# Mutating a minibinder against a VRR-NUC domain protein

The target is a VRR-NUC domain-containing protein from Roseobacteraceae. The site spans helical surfaces, several strands and nearby loops, and the binder is a 92-residue miniprotein. All structures and binding outcomes here are computer predictions, with nothing measured.

Target sequence: MAQRPRRKKNNPEADAQRVIVRDLNRLIIPPYVLHHSPNEAGKASKVAQSILKGMGLHPGFSDLVVFGPERRAAFLEVKAGKNQATPEQIAFGRDVWSFGWVWGVVRNTEDAVALLQRADIPLRIKGGL

Starting binder: MSDEELIEEIIEENKPLSNENVIVIRILVPIPEDEEDLEEFGEELAEFIKKVIKRVKEKYEDFENASFKLSIFERDDGGITIYIFLFNPEKR

Modelled complex:
Amino acid sequence: MAQRPRRKKNNPEADAQRVIVRDLNRLIIPPYVLHHSPNEAGKASKVAQSILKGMGLHPGFSDLVVFGPERRAAFLEVKAGKNQATPEQIAFGRDVWSFGWVWGVVRNTEDAVALLQRADIPLRIKGGL
Amino acid sequence: MSDEELIEEIIEENKPLSNENVIVIRILVPIPEDEEDLEEFGEELAEFIKKVIKRVKEKYEDFENASFKLSIFERDDGGITIYIFLFNPEKR
């Protein structure tokens, strides 16, 4: 019986996030800024995990946020495979929506673009021919 | 500068990100290259964040019972940006 192949990074959400961040960095127009959670195994990730532990919070590193002028914001929860938003993430999303921002689960760049467009965040998506 | 003075400065600088429904506190934190104990560094930041949240709840009556979300992002310079969101419970 063949053994199960092992993943190189063992984090498909981080892989999805990396692609989304790469693509959004090409599409987002200043002064809008893309924020992304820390990459695995770096100093920023270690500090972030320690903060969350000290706060008594579950680790959650798939958050992306686009902020811009006049309090425009879009919150993106990156998920891969069969992973779903946690109850805590869903509760946050309800709060975000109730205050006039947007929140959503994204699995790829197309999902992210759709959410940013719903937030009226301008993007460089007018392709040339 | 005392923690209390720094916290007041942070809250004041972040007022433009906030309104009556949500308070947003953004903290930019460099991580020194020579920092040897990253776990302790993060633990100290957690205690500082708790003080910020407490002060916001004391300062803004409508947020006394607010829930909060903490989001932590990586900076290009290797540090982090911490976002604290407090949601007015009466505006759900």

Each step mutates the binder and is compared with the best design so far, initially the starting one.

## Step 1: F to I at position 73, K to E at position 91

The modelled interaction gets weaker, and neither mutation stays. On the binder's second strand, F73 lies against target H35, H36, D63 and V65, whereas isoleucine reaches only H35. Loop position 91 gives up just a marginal touch on target S98, so losing the broad ring is the likelier cause.

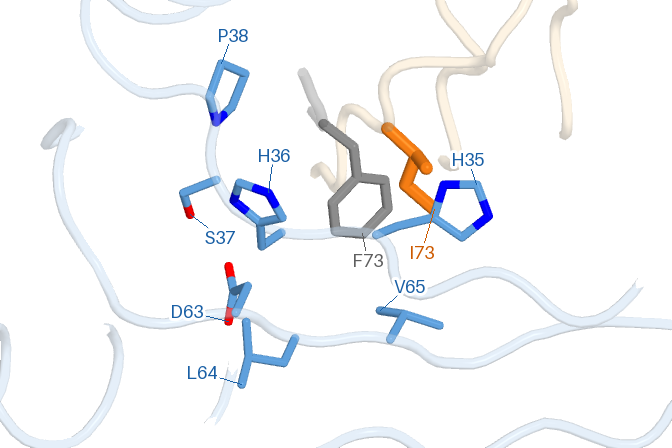
F to I at position 73 near target H35, H36, D63 and V65, with the old side chain gray, the new one orange and target residues blue. Here and below, any dashes link polar atoms that lie close in one sampled model; the text counts only contacts that most of the models share.

## Step 2: E to S at position 39, K to Y at position 69

Predicted binding is about unchanged, so the starting design stands. In the second helix, S39 keeps the backbone hydrogen bond to target S50 but loses the salt bridge to target K53. On the second strand, Y69 trades a salt bridge with target D63 for packing on target F61 and D95 and a hydrogen bond to D95, while still meeting F92. Gains and losses may cancel.

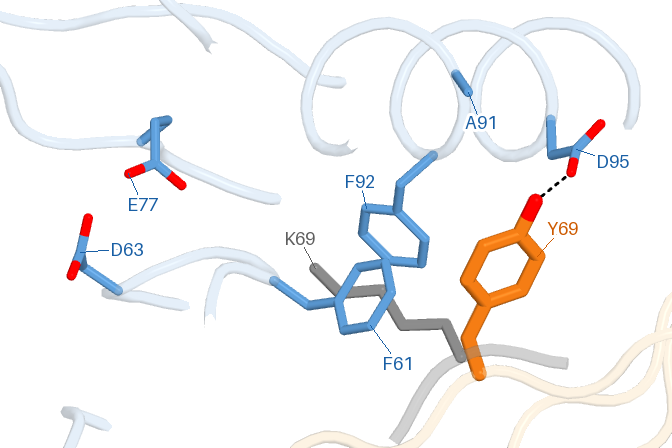
K to Y at position 69, with target F61, D63, F92 and D95.

## Step 3: E to Y at position 43, R to Y at position 92

This pair weakens the modelled interaction and is dropped. Helix residue Y43 rests on target S50, K53 and G54 but loses its backbone hydrogen bond to S50, and binder E39 loses its bonds to S50 and K53. Loop residue Y92 gains a hydrogen bond to target D95, while binder Y83 loses one to target H35. The added rings apparently fail to repay the disturbed polar contacts.

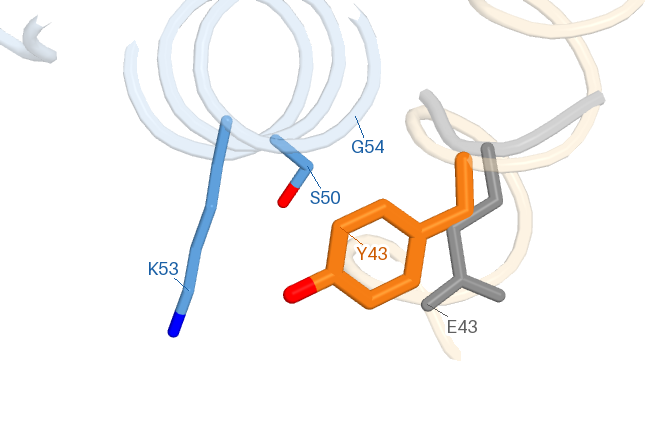
E to Y at position 43, beside target S50, K53 and G54.

## Step 4: I to D at position 72, E to I at position 74

The modelled interaction becomes far weaker, and both are discarded. Binder I72 fits against target A48, I51 and L52, a greasy patch poorly suited to a charge. Aspartate abandons it, making a backbone hydrogen bond to target S62. Further along the strand, I74 keeps the backbone pairing with target H36 but loses the hydrogen bond to target N39's backbone. Either loss could matter.

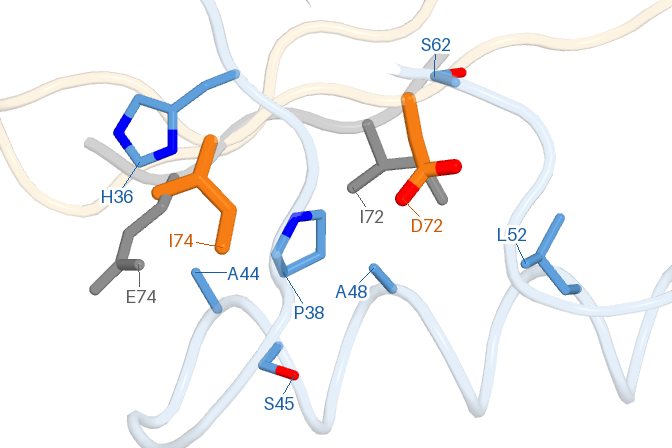
I to D at position 72 and E to I at position 74, with target H36, A48, L52 and S62.

## Step 5: L to E at position 17, K to M at position 69

Together these are computed to be unfavorable and are left behind. Loop position 17 only grazes target R71 either way. Methionine at 69 packs on target F92 and V96 but cannot form the salt bridge to D63. Binder F73, E74 and F85 also each lose a contact, so the cost may be spread out.

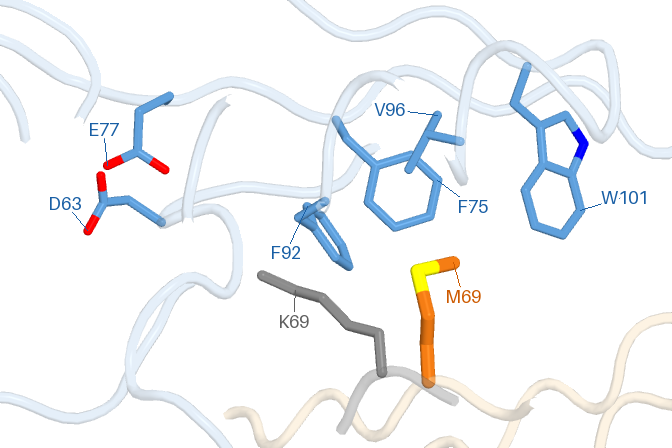
K to M at position 69, among target D63, F92 and V96.

## Step 6: A to G at position 46, F to N at position 68

The result is a weaker modelled interaction, so neither is kept. Helix residue A46 nestles against target I51, G54 and M55, which glycine hardly engages. Strand residue N68 loses phenylalanine's hold on target M55. Both remove nonpolar surface from the same patch, and glycine may also loosen the helix, whose backbone bonds to target S50 disappear.

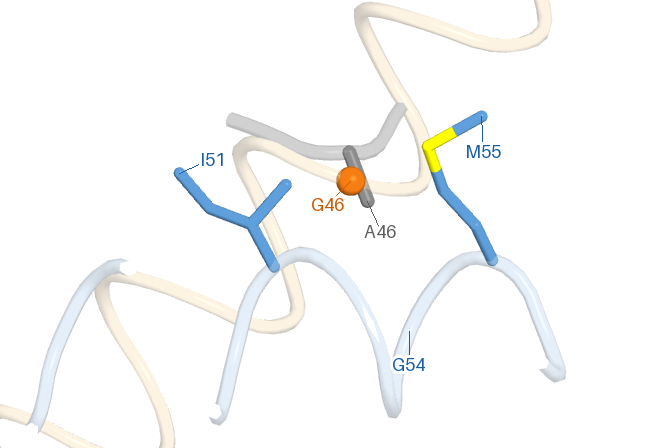
A to G at position 46, facing target I51, G54 and M55.

## Step 7: F to G at position 68, F to E at position 73

This combination is computed to be strongly unfavorable and is set aside. No reliable bound arrangement emerges, so new contacts cannot be read. The rings that covered target M55 and the H35/V65 surface are both gone, and a glutamate at 73 could be repelled by target D63.

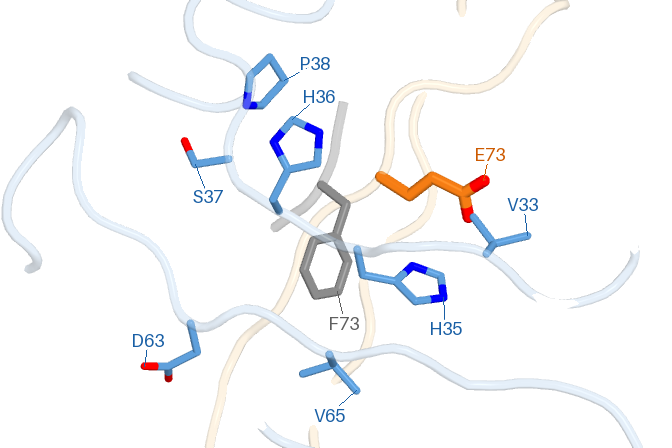
F to E at position 73, with target H35, H36, D63 and V65.

## Step 8: K to N at position 69, I to L at position 80

The modelled interaction weakens, leaving the starting design in place. N69 still meets target F92 but loses the D63 salt bridge. On the third strand, L80 adds target V47 to its contact with A44, yet binder Y83 loses both its hydrogen bond and its packing with target H35. That indirect loss may outweigh the gain.

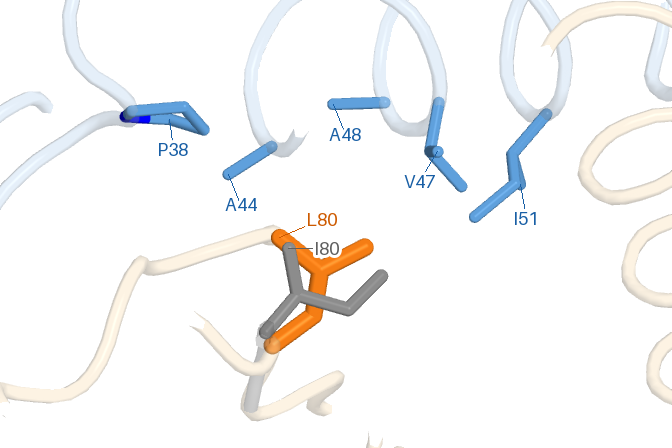
I to L at position 80, near target A44 and V47.

## Step 9: S to M at position 71, F to I at position 87

The modelled interaction gets stronger, and this becomes the best design so far. Serine on the second strand scarcely reaches target D63, while the long, flexible methionine packs against target V65, F75 and F92. On the third strand, I87 keeps target D95 and F99 but releases F92, plausibly making room for methionine. Binder L17 and N21 also gain hydrogen bonds to target R71 and S98, respectively. Credit belongs to the pair.

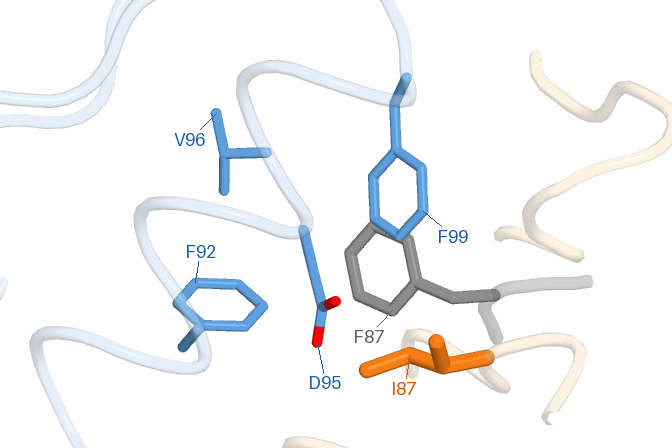
F to I at position 87, beside target F92, D95 and F99.

## Step 10: I to E at position 53, K to E at position 69

A much weaker modelled interaction follows, and neither carries forward. Helix position 53 loses a faint contact with target M55. K69, now packing on target F92 without its salt bridge, becomes a glutamate that only brushes F61 and F92. These small losses hardly explain the drop. Repulsion from target D63, or a charge disturbing the binder's core at 53, might contribute.

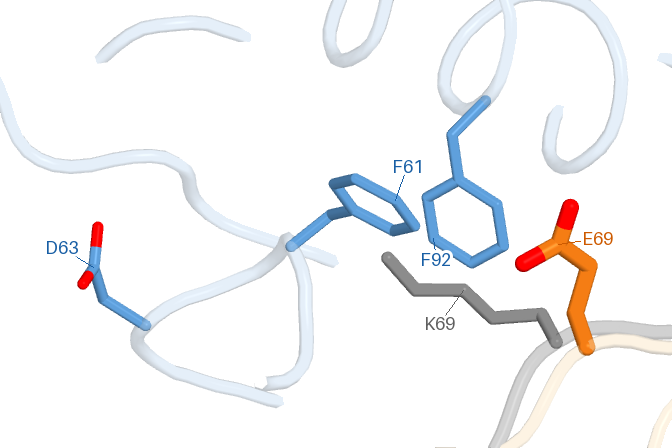
K to E at position 69, with target F61, D63 and F92.

## Step 11: M to K at position 71, E to K at position 74

These lysines are computed to be highly unfavorable, and the step 9 design stays. The complex can no longer be placed with confidence. One lysine probably brings charge into the nonpolar pocket of target V65, F75 and F92, while the other reverses the charge that sat beside target H36 and N39.

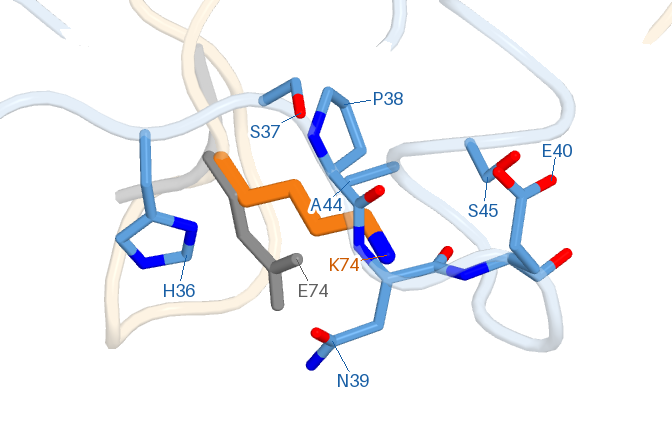
E to K at position 74, laid onto the earlier design's pose, near target H36, P38 and N39.

## Step 12: L to E at position 17, E to P at position 74

Here the modelled interaction gets weaker, so both are dropped. Position 17 loses its backbone hydrogen bond to target R71, and glutamate forms no salt bridge in return. P74 packs on target H36, S37 and P38 but loses the hydrogen bonds to H36 and N39. Proline lacks a backbone NH, which probably makes it a poor partner for strand pairing.

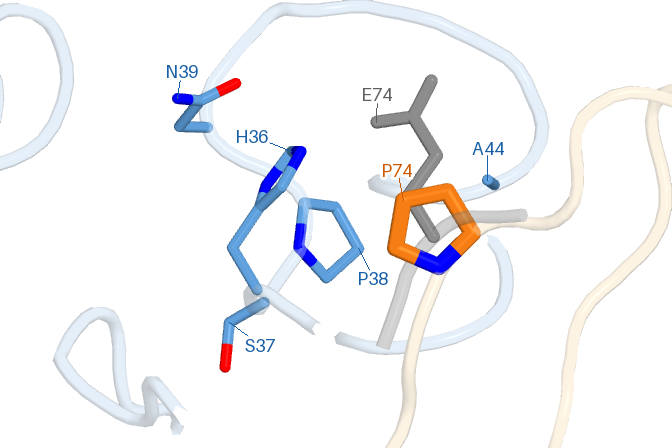
P replacing E at position 74, against target H36, S37 and P38.

## Step 13: F to P at position 41, L to P at position 45

The modelled interaction holds about level, and the prolines are not adopted. Both sit in the second helix and preserve the contacts with target V47 and I51, with P41 adding S50. Binder E33 and L38 lose their hold on target K43, while binder E40 picks up target S50 and K53. Proline usually disrupts helices, but this stretch seems able to rearrange.

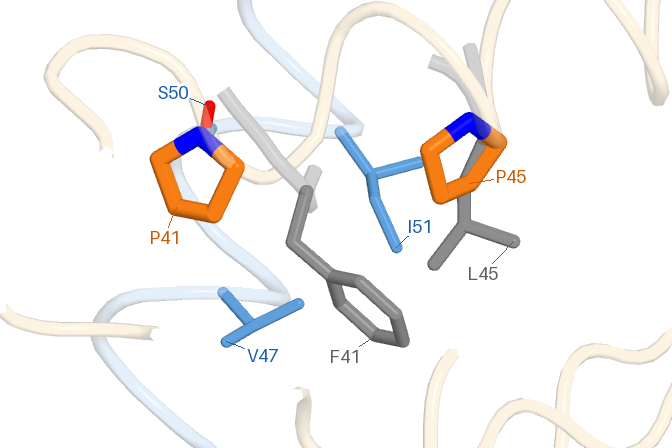
F to P at position 41 and L to P at position 45, with target V47, S50 and I51.

## Step 14: L to I at position 70, R to K at position 92

These mutations strengthen the modelled interaction and join the best design so far. Isoleucine, whose branched shape suits a strand, keeps target L57 and adds M55. At the binder's tail, R92 had acquired a salt bridge to target D95. K92 makes no lasting contact, but neighboring K91 takes over the bridge and packs on target S98. Either adjustment could supply the gain.

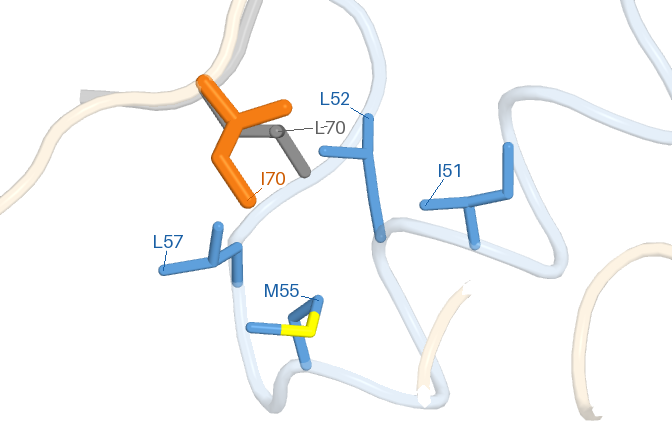
L to I at position 70, next to target M55 and L57.

## Step 15: F to H at position 73, I to F at position 87

The modelled interaction is far weaker, and both are rejected. The smaller, more polar histidine leaves all four of F73's partners and touches only target V33. Restored F87 meets target F92 but not D95 or F99, while binder M71 loses F92. This suggests that positions 71 and 87 compete for space.

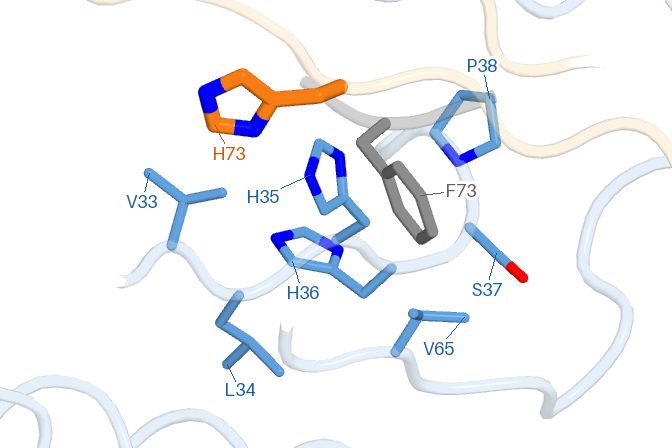
F to H at position 73, with target V33, H35, H36 and V65.

## Step 16: L to Y at position 38, F to L at position 73

The pair is computed to be very unfavorable and goes no further. Helix residue Y38 retains target K43, K46 and V47 and adds a backbone hydrogen bond to S50, though binder E33 and E43 lose theirs to target K43 and S50. L73 keeps target H35, H36 and V65, losing only D63. The contacts explain little of so large a drop, but leucine may fit less closely than a flat ring.

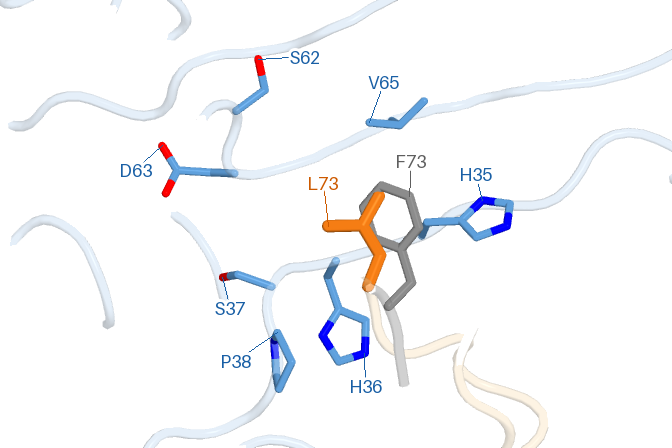
F to L at position 73, among target H35, H36, D63 and V65.

## Step 17: E to T at position 43, M to K at position 71

The modelled interaction weakens sharply, so neither is retained. T43 keeps the backbone hydrogen bond to target S50 and adds another. Lysine at 71, however, keeps only target F92 from methionine's contacts with D63, V65, F75 and F92. As in step 11, charge in this largely nonpolar pocket is the likely problem.

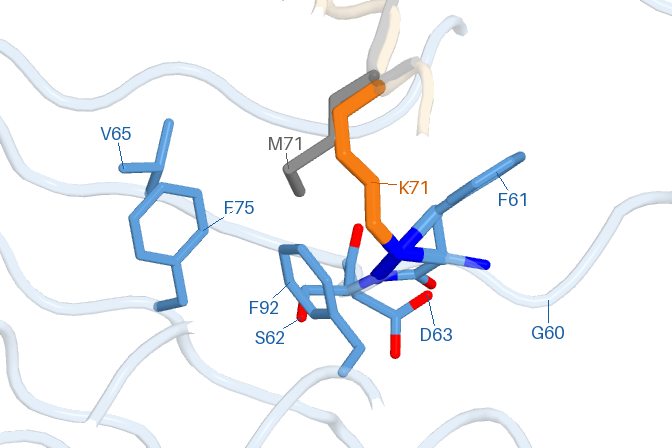
M to K at position 71, with target D63, V65, F75 and F92.

## What this target wants from a binder

The best design overall comes from step 14 and is predicted to bind far better than the start, with a confidently modelled interface. It carries L to I at position 70, S to M at 71, F to I at 87 and R to K at 92.

Final binder: MSDEELIEEIIEENKPLSNENVIVIRILVPIPEDEEDLEEFGEELAEFIKKVIKRVKEKYEDFENASFKIMIFERDDGGITIYIFLINPEKK

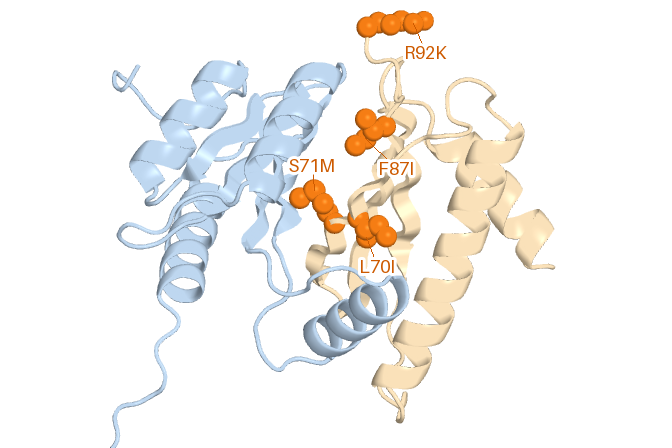
The final complex, with the target pale blue, the binder pale orange and side chains that differ from the start as orange spheres.

The predictions favor a mostly hydrophobic second strand as the center of the interface. That means F68 and I70 over target M55, methionine at 71 against target V65, F75 and F92, I72 on target I51 and L52, and phenylalanine at 73 across target H35 and H36. Binder E74 completes the strand by hydrogen bonding to the backbone of target H36 and N39. Every variant replacing F73 or E74 is computed to be unfavorable, although each carries a second mutation.

Around this strand, the models favor nonpolar helix contacts such as binder A46 against target I51 and M55, Y83 on target H35, and a compact isoleucine at 87 alongside M71. Position 69 does best as lysine or tyrosine, and a positive tail residue complements target D95.

The predictions argue against charge at 71 or 72, acid at 69, proline at 74, and stripping nonpolar surface from 46 and 68. Extra contacts at the edge do not appear to make up for disturbing the central strand.